Side-chain requirements of a minibinder against a Cellulomonas YbjN domain-containing protein

The target was a YbjN domain-containing protein from Cellulomonas.

Target sequence: MSSAEHEPTSLPALTAARIAQRLDARGSVYGTDKDGDLVGRWDGHPFWFITLGQSKEYLQVRGRWARQVPGTEFGNVLLGANAWSETMVWPKVFVRIEAEQVAVYTEHTVDYEHGVTDEQLDLHLTIGIASALRFFAQLDERYPEAVPTVPVERPADPPAAPIAYHDPARPTLD

Starting sequence of the 64-residue minibinder: MEVKTLIKMLRRMKKTAPPEKRKLIESAIRELEEFLKDNPDATERAQEDFVLDFIIKYYEVFFN

Predicted complex (target, then binder):
């Protein structure tokens, strides 16, 4: 007696190609960065769509606030991130010092070890982007003097690379 | 995510939901249909913002 006939409905695996298909379905503009990760901009803020894990089973929607403030604001930005975490379910927020400036990142990570439907993928892309944009809007309001992010220039490390946007008239490298 | 897509997702979830959850899912769908009725010209950005709040409000439906 074969139960395999009732099991073929296992959900399709997470892949970068499927993430790109969902971005296409949203009408989003995106490209591929030099590491092969999908990247786009929302309200000027870069977002990366990354597959992680041994089997690439984790989706991570990572955002970066497109501005920065002097490193002396690190504590104040941390207090804001903590206040966010006290009341908001998403996203994960973390703060770094990059080239003596405060850099702010968001992450939304989901385990798809058992596969994912397109609808579930759309749901979590939306959560990852929209929740980050809300946090970044609060940062923009709180720090109207914040300046655009400046690339880091070191011989051994790449600078903050320009984002290559998906242009439908250009083939993409996946 | 567009509100119409979320409605389709919830309708699919309702088909396999236990009876006690079906009423909650039905209420969730009605709220989405009301949004569409009240906001026929909502931009994708406005819809996504609404959807985020909606997912939080109905967290148990999506993540229980």
């Amino acid at each position: 007696m074969s139960s395999a006939e009732h099991e073929p409905t296992s959900l399709p695996a997470l892949t970068a190609a499927r993430i790109a298909q969902r971005l296409d379905a949203r009408g989003s503009v995106y490209g591929t960065d030099k590491d092969g990760d999908l990247v786009g901009r929302w309200d000027g803020h870069p977002f990366w769509f990354i597959t992680l894990g041994q089997s690439k089973e984790y989706l991570q929607v990572r955002g970066r606030w497109a501005r920065q403030v002097p490193g002396t604001e690190f504590g104040n930005v941390l207090l804001g991130a903590n206040a966010w975490s006290e009341t908001m379910v998403w996203p994960k927020v973390f703060v770094r010092i990059e080239a003596e400036q405060v850099a702010v990142y968001t992450e939304h990570t989901v385990d798809y070890e058992h596969g994912v439907t397109d609808e579930q993928l759309d749901l979590h892309l939306t959560i990852g982007i929209a929740s980050a944009l809300r946090f970044f809007a609060q940062l923009d309001e709180r720090y109207p003097e914040a300046v655009p992010t400046v690339p880091v220039e070191r011989p051994a490390d790449p600078p903050a690379a320009p984002i290559a946007y998906h242009d439908p008239a250009r083939p993409t490298l996946d | 995510m567009e509100v119409k897509t979320l409605i389709k997702m919830l309708r699919r979830m309702k088909k396999t939901a236990p009876p006690e959850k079906r009423k909650l899912i039905e209420s969730a769908i009605r709220e989405l249909e009301e949004f569409l009725k009240d906001n026929p010209d909502a931009t994708e950005r406005a819809q996504e913002d609404f959807v985020l709040d909606f997912i939080i409000k109905y967290y148990e439906v999506f993540f229980n």

All structures and binding effects described here were computed, and none was measured.

(1) The first candidate combined M1Y and D53E. The binder's N-terminal Met1 had rested against target Asp122, Leu123 and Thr126, with a backbone hydrogen bond to Thr126, while Asp53 in its third helix formed a salt bridge with target Arg134. With both mutations in place, predicted binding was far weaker than for the baseline, the best design so far. No reliable pose emerged, and the loss could not be assigned to either mutation.

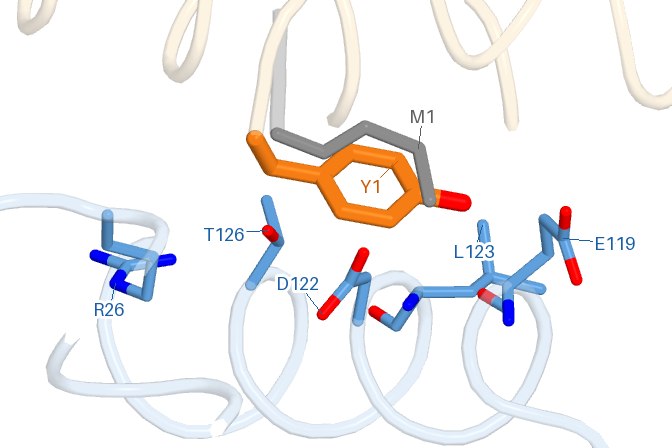
M1Y laid onto the earlier pose, with the old side chain gray, the new one orange, and target Arg26, Glu119, Asp122, Leu123 and Thr126 blue. Dashes in these pictures mark polar contacts in a single prediction; some don't hold up in repeat predictions, and the text doesn't count them.

(2) L52Y altered a third-helix leucine that lay against target Trp90, Ala130, Ser131 and Arg134. Computed affinity decreased relative to the baseline. Tyrosine reached the same residues, so the contacts alone did not explain the decline. Its larger, rigid ring and polar hydroxyl may have fitted this site less comfortably than a compact aliphatic group.

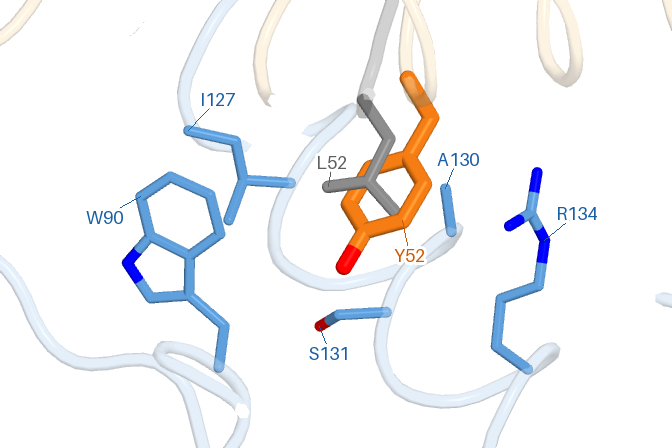
L52Y among target Trp90, Ile127, Ala130, Ser131 and Arg134.

(3) R12G removed a side chain in the binder's first helix that had formed a salt bridge with target Glu119. The prediction was essentially no change in binding, and Arg12 was retained. Glycine made no lasting contact with the target, which suggested that the bridge contributed little, as is common for ion pairs that compete with water.

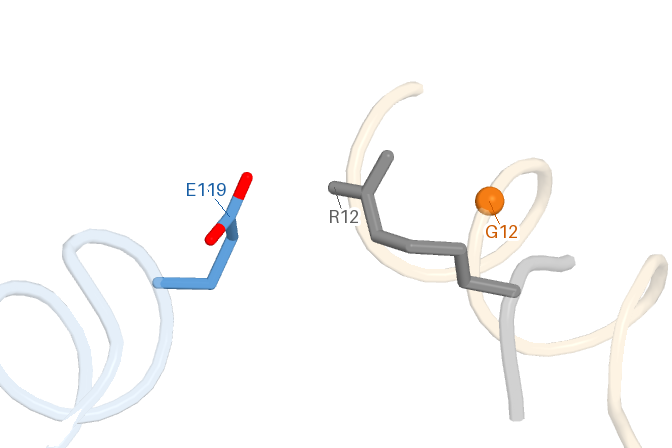
R12G beside target Glu119.

(4) F63R replaced a phenylalanine in the binder's fourth helix that touched target Trp90, Leu123 and His124. In the model, the mutation appeared to hurt binding. The arginine could not be placed with confidence. A charged group was probably a poor substitute for a phenyl ring on this largely nonpolar surface.

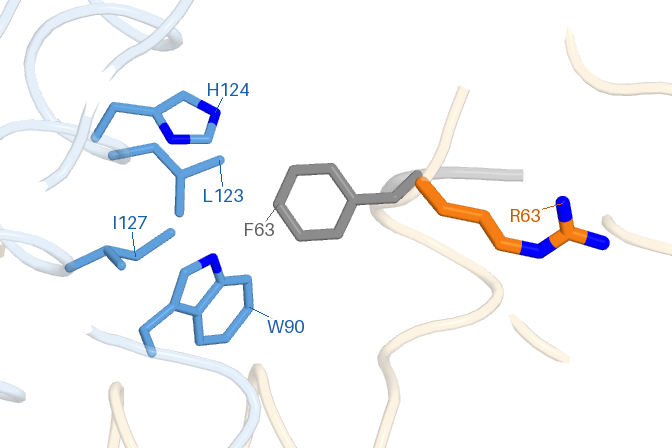
F63R with target Trp90, Leu123, His124 and Ile127.

(5) D49T changed a third-helix aspartate that held target Arg134 through both a salt bridge and a backbone hydrogen bond. The computed result pointed to a loss in affinity. Threonine preserved the hydrogen bond but not the charge pairing, and its short side chain apparently offered nothing in exchange.

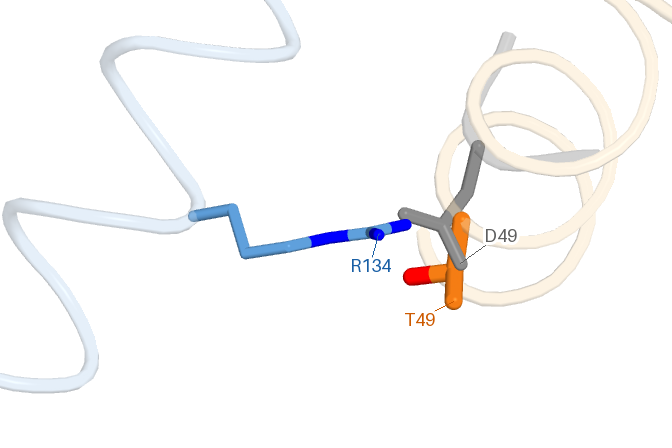
D49T next to target Arg134.

(6) R45E reversed the charge of a third-helix arginine that paired with Asp43 in a target loop and leaned against target Leu133. This variant was predicted to engage the target less strongly than the baseline did. The glutamate sat near Asp43 and no longer touched Leu133, so repulsion between like charges and lost packing were both plausible causes.

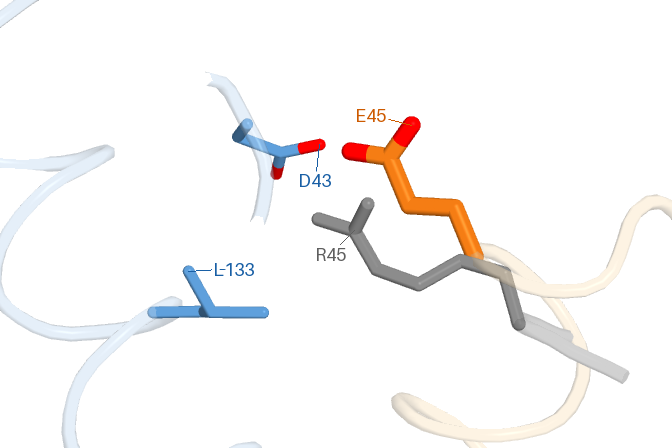
R45E with target Asp43 and Leu133.

(7) M1N acted alone on the binder methionine that lay along target Asp122, Leu123 and Thr126. With M1N in place, modelled binding was far weaker than for the baseline. The complex had no dependable pose. Short, polar asparagine probably could not cover this stretch of target helix as the flexible, nonpolar methionine did, and a need for that particular fit would also be consistent with the tyrosine-bearing candidate.

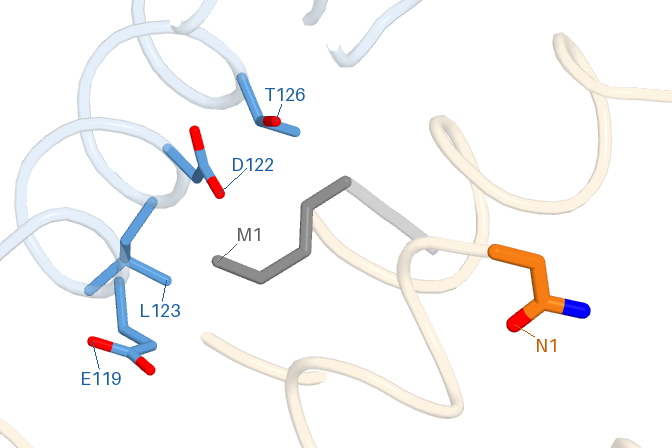
M1N laid onto the earlier pose, with target Glu119, Asp122, Leu123 and Thr126.

(8) I56E introduced an acid into the binder's third helix, where isoleucine had touched Trp90 in a target loop. Predicted affinity increased, and this candidate became the baseline. Glu56 lay against both Val89 and Trp90 of the target, and binder Leu52 gained contact with target Ile127. No new salt bridge appeared. The methylene groups of glutamate may have supplied the packing while its carboxylate remained in water.

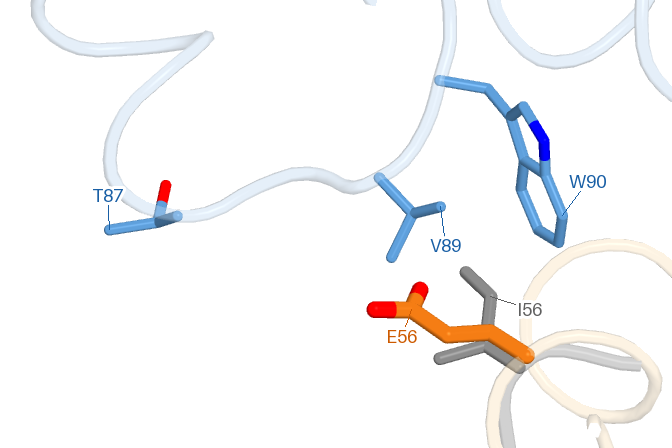
I56E near target Thr87, Val89 and Trp90.

(9) L52K, made with Glu56 now carried forward, replaced the binder leucine nestled among target Trp90, Ile127, Ala130 and Ser131. The prediction was a much worse binder. No trustworthy pose was obtained. Lysine would have brought a positive charge into a mostly nonpolar site close to target Arg134, where shedding its water was probably costly.

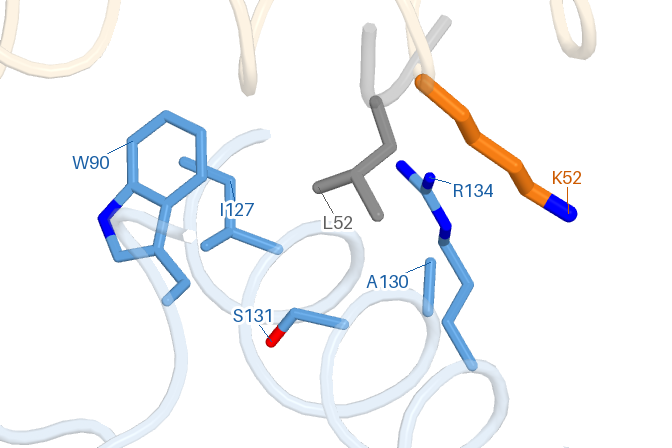
L52K with target Trp90, Ile127, Ala130, Ser131 and Arg134.

(10) L52M made a more conservative exchange at the same site, between target Trp90 and the helix bearing Ile127, Ala130 and Ser131. The calculation suggested that it hurt binding. Methionine kept those contacts and added target Arg134. Elsewhere, binder Tyr59 reached target Val89, while binder Phe63 lost target Leu123. Taken with the tyrosine and lysine results, this implied that the site favored the branched shape of leucine as well as its hydrophobicity.

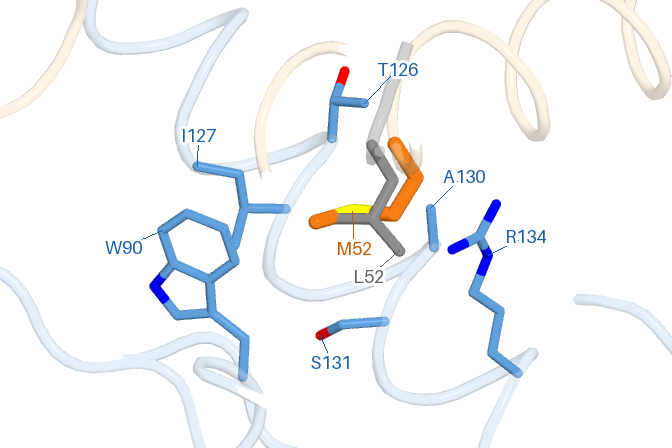
L52M amid target Trp90, Thr126, Ile127, Ala130, Ser131 and Arg134.

(11) F63W enlarged the binder ring that contacted target Trp90, Leu123 and His124. The modelled outcome was a large loss in affinity. The pose was too uncertain for new contacts to be assigned. Since neither arginine nor tryptophan matched phenylalanine here, the site seemed to call for a nonpolar ring of limited size.

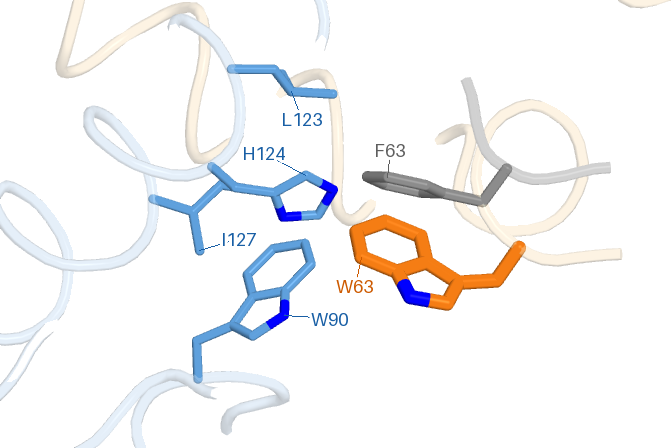
F63W with target Trp90, Leu123, His124 and Ile127.

(12) D49F exchanged the binder aspartate, with its salt bridge and backbone hydrogen bond to target Arg134, for an aromatic residue. The variant was predicted to engage the target more strongly than the baseline did, and it was carried forward. Phe49 kept the hydrogen bond and lay against target Leu133 and Arg134. Binder Glu48 also gained target Ala130, and binder Phe63 gained target Gln120. Unlike threonine, the ring apparently covered enough nonpolar surface to more than repay the lost salt bridge.

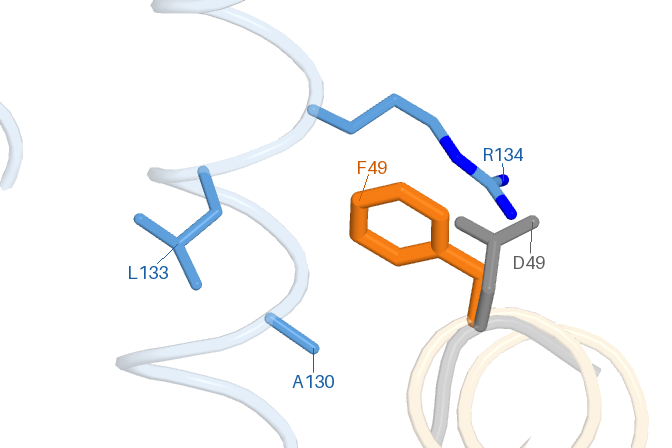
D49F with target Ala130, Leu133 and Arg134.

(13) E48A shortened a third-helix glutamate that formed a salt bridge with target Arg26 and touched target Ala130. With E48A in place, predicted binding was far weaker than for the baseline. Alanine only grazed Ala130, and binder Met1, Leu52 and Phe63 lost their respective contacts with target Leu123, Ile127 and Gln120. Such dispersed losses suggested that the pairing with Arg26 helped to seat the whole binder.

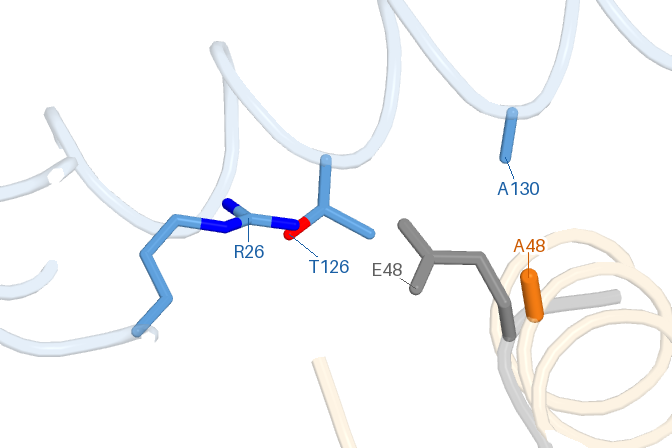
E48A with target Arg26, Thr126 and Ala130.

(14) E56W and F63Y were introduced together. Binder Glu56 had touched target Val89 and Trp90, and binder Phe63 at this stage met target Gln120, Leu123, His124 and Ile127. Computed affinity decreased sharply relative to the baseline, and no credible pose was found. An added hydroxyl at position 63 might have been unwelcome, in line with the earlier mutations there, but the bulky tryptophan at position 56 could equally have been responsible.

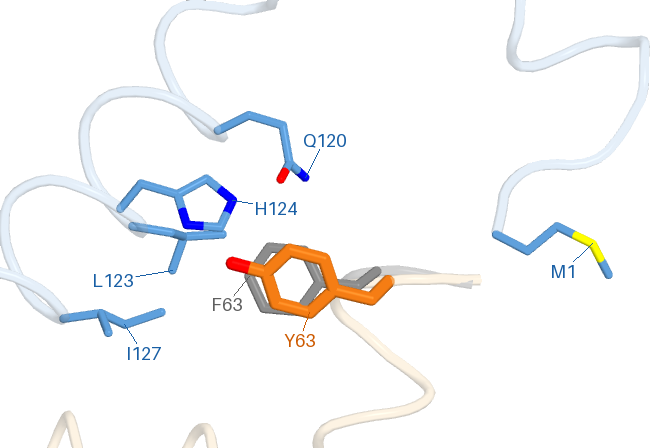
F63Y laid onto the earlier pose, with the target's Met1, Gln120, Leu123, His124 and Ile127.

(15) F49L and Y59M removed two aromatic rings from the binder. Phe49 had covered target Leu133 and Arg134, with a backbone hydrogen bond to the latter, and Tyr59 in the fourth helix had rested on target Trp90. The prediction was a much worse binder. Leu49 made no persistent contact, whereas Met59 touched target Val89 and Trp90. Binder Met1, Leu52 and Ile55 gained interactions, but Glu48 lost target Ala130 and Phe63 lost target Gln120 and Ile127. Disengagement at position 49 was a plausible cause, although the two mutations were not separated.

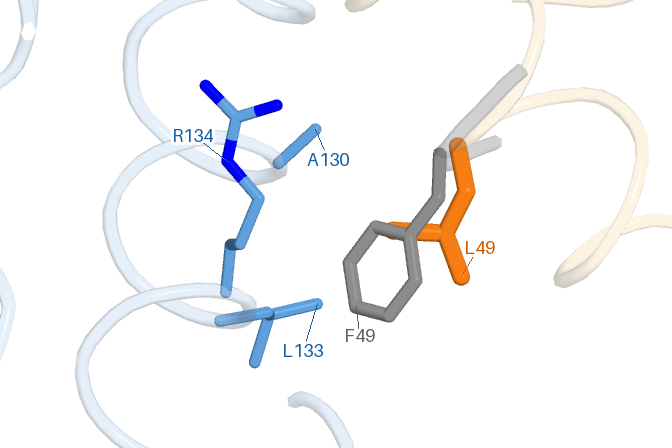
F49L near target Ala130, Leu133 and Arg134.

(16) P18S and F54I changed a binder loop residue and a third-helix residue, neither of which had steady contact with the target. In the model, the pair appeared to help binding, and this candidate became the baseline. Ser18 and Ile54 likewise made no stable contact, though binder Arg45 regained its packing against target Leu133. The direct contacts did little to explain the gain. A subtle adjustment of the binder's fold was possible, but neither mutation could be credited individually.

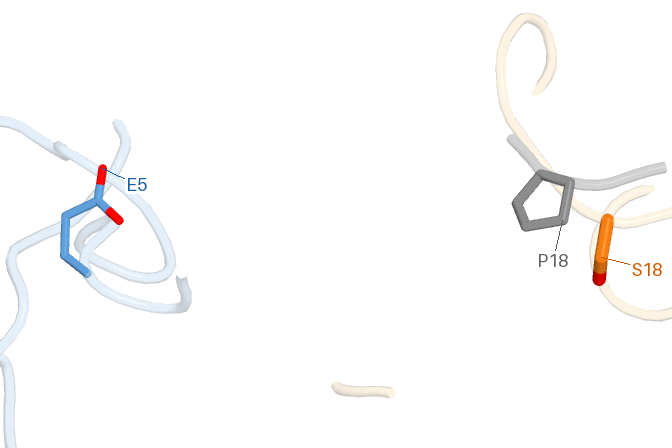
P18S shown with target Glu5.

(17) K23E was combined with R45K. Lys23, in the binder's second helix, had no regular target contact, while Arg45 paired with target Asp43 and touched target Leu133. The computed result indicated a loss in affinity. Glu23 remained unengaged, and Lys45 kept the bridge to Asp43 but not the Leu133 contact. Elsewhere, binder Glu48 reached target Thr126, Glu56 paired with target Arg134, and Phe63 touched target Trp90. Arginine may have served both Asp43 and Leu133 better than lysine or glutamate could, although an effect of K23E could not be excluded.

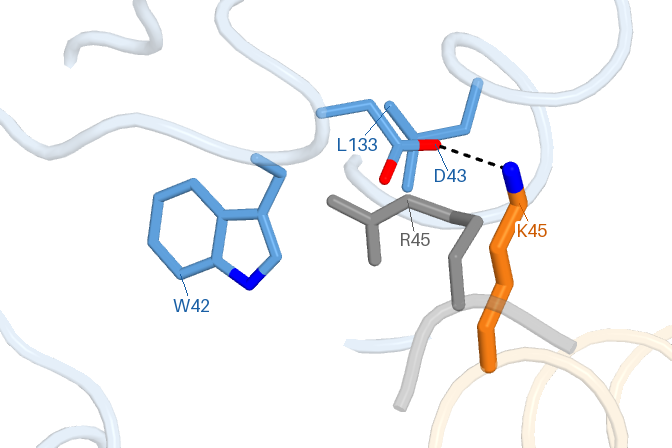
R45K with target Trp42, Asp43 and Leu133.

The best design overall was candidate 16, which carried P18S, D49F, F54I and I56E. It was predicted to bind far better than the starting design, and its interface was modelled with confidence.

Final sequence: MEVKTLIKMLRRMKKTASPEKRKLIESAIRELEEFLKDNPDATERAQEFFVLDIIEKYYEVFFN

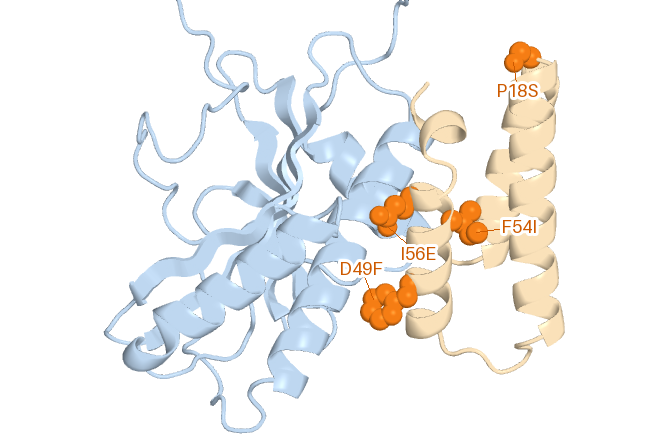
The final complex, with the target pale blue, the binder pale orange, and side chains that differ from the start as orange spheres.

The predictions favored close nonpolar packing along the target helix from Leu123 to Arg134 and against Trp90. On the binder, this meant methionine at position 1, leucine at 52 and phenylalanine at 63, where every candidate bearing a replacement fared worse. Phenylalanine at 49, covering target Leu133 and Arg134, was preferred to an acid, and glutamate at 56 suited target Val89 and Trp90 better than isoleucine. Binder Met9, Ile55, Tyr59 and Phe62 completed the packing, but none was varied alone.

Among the charge pairs, the predictions favored glutamate at binder position 48 facing target Arg26 and arginine at 45 facing target Asp43. Binder Arg12 appeared dispensable, and the contribution of Asp53 was not isolated. The changes to avoid, on this computed evidence, were positive charge or larger rings at 52 and 63, a short polar residue at 1, threonine at 49, an acid at 45, and truncation of Glu48.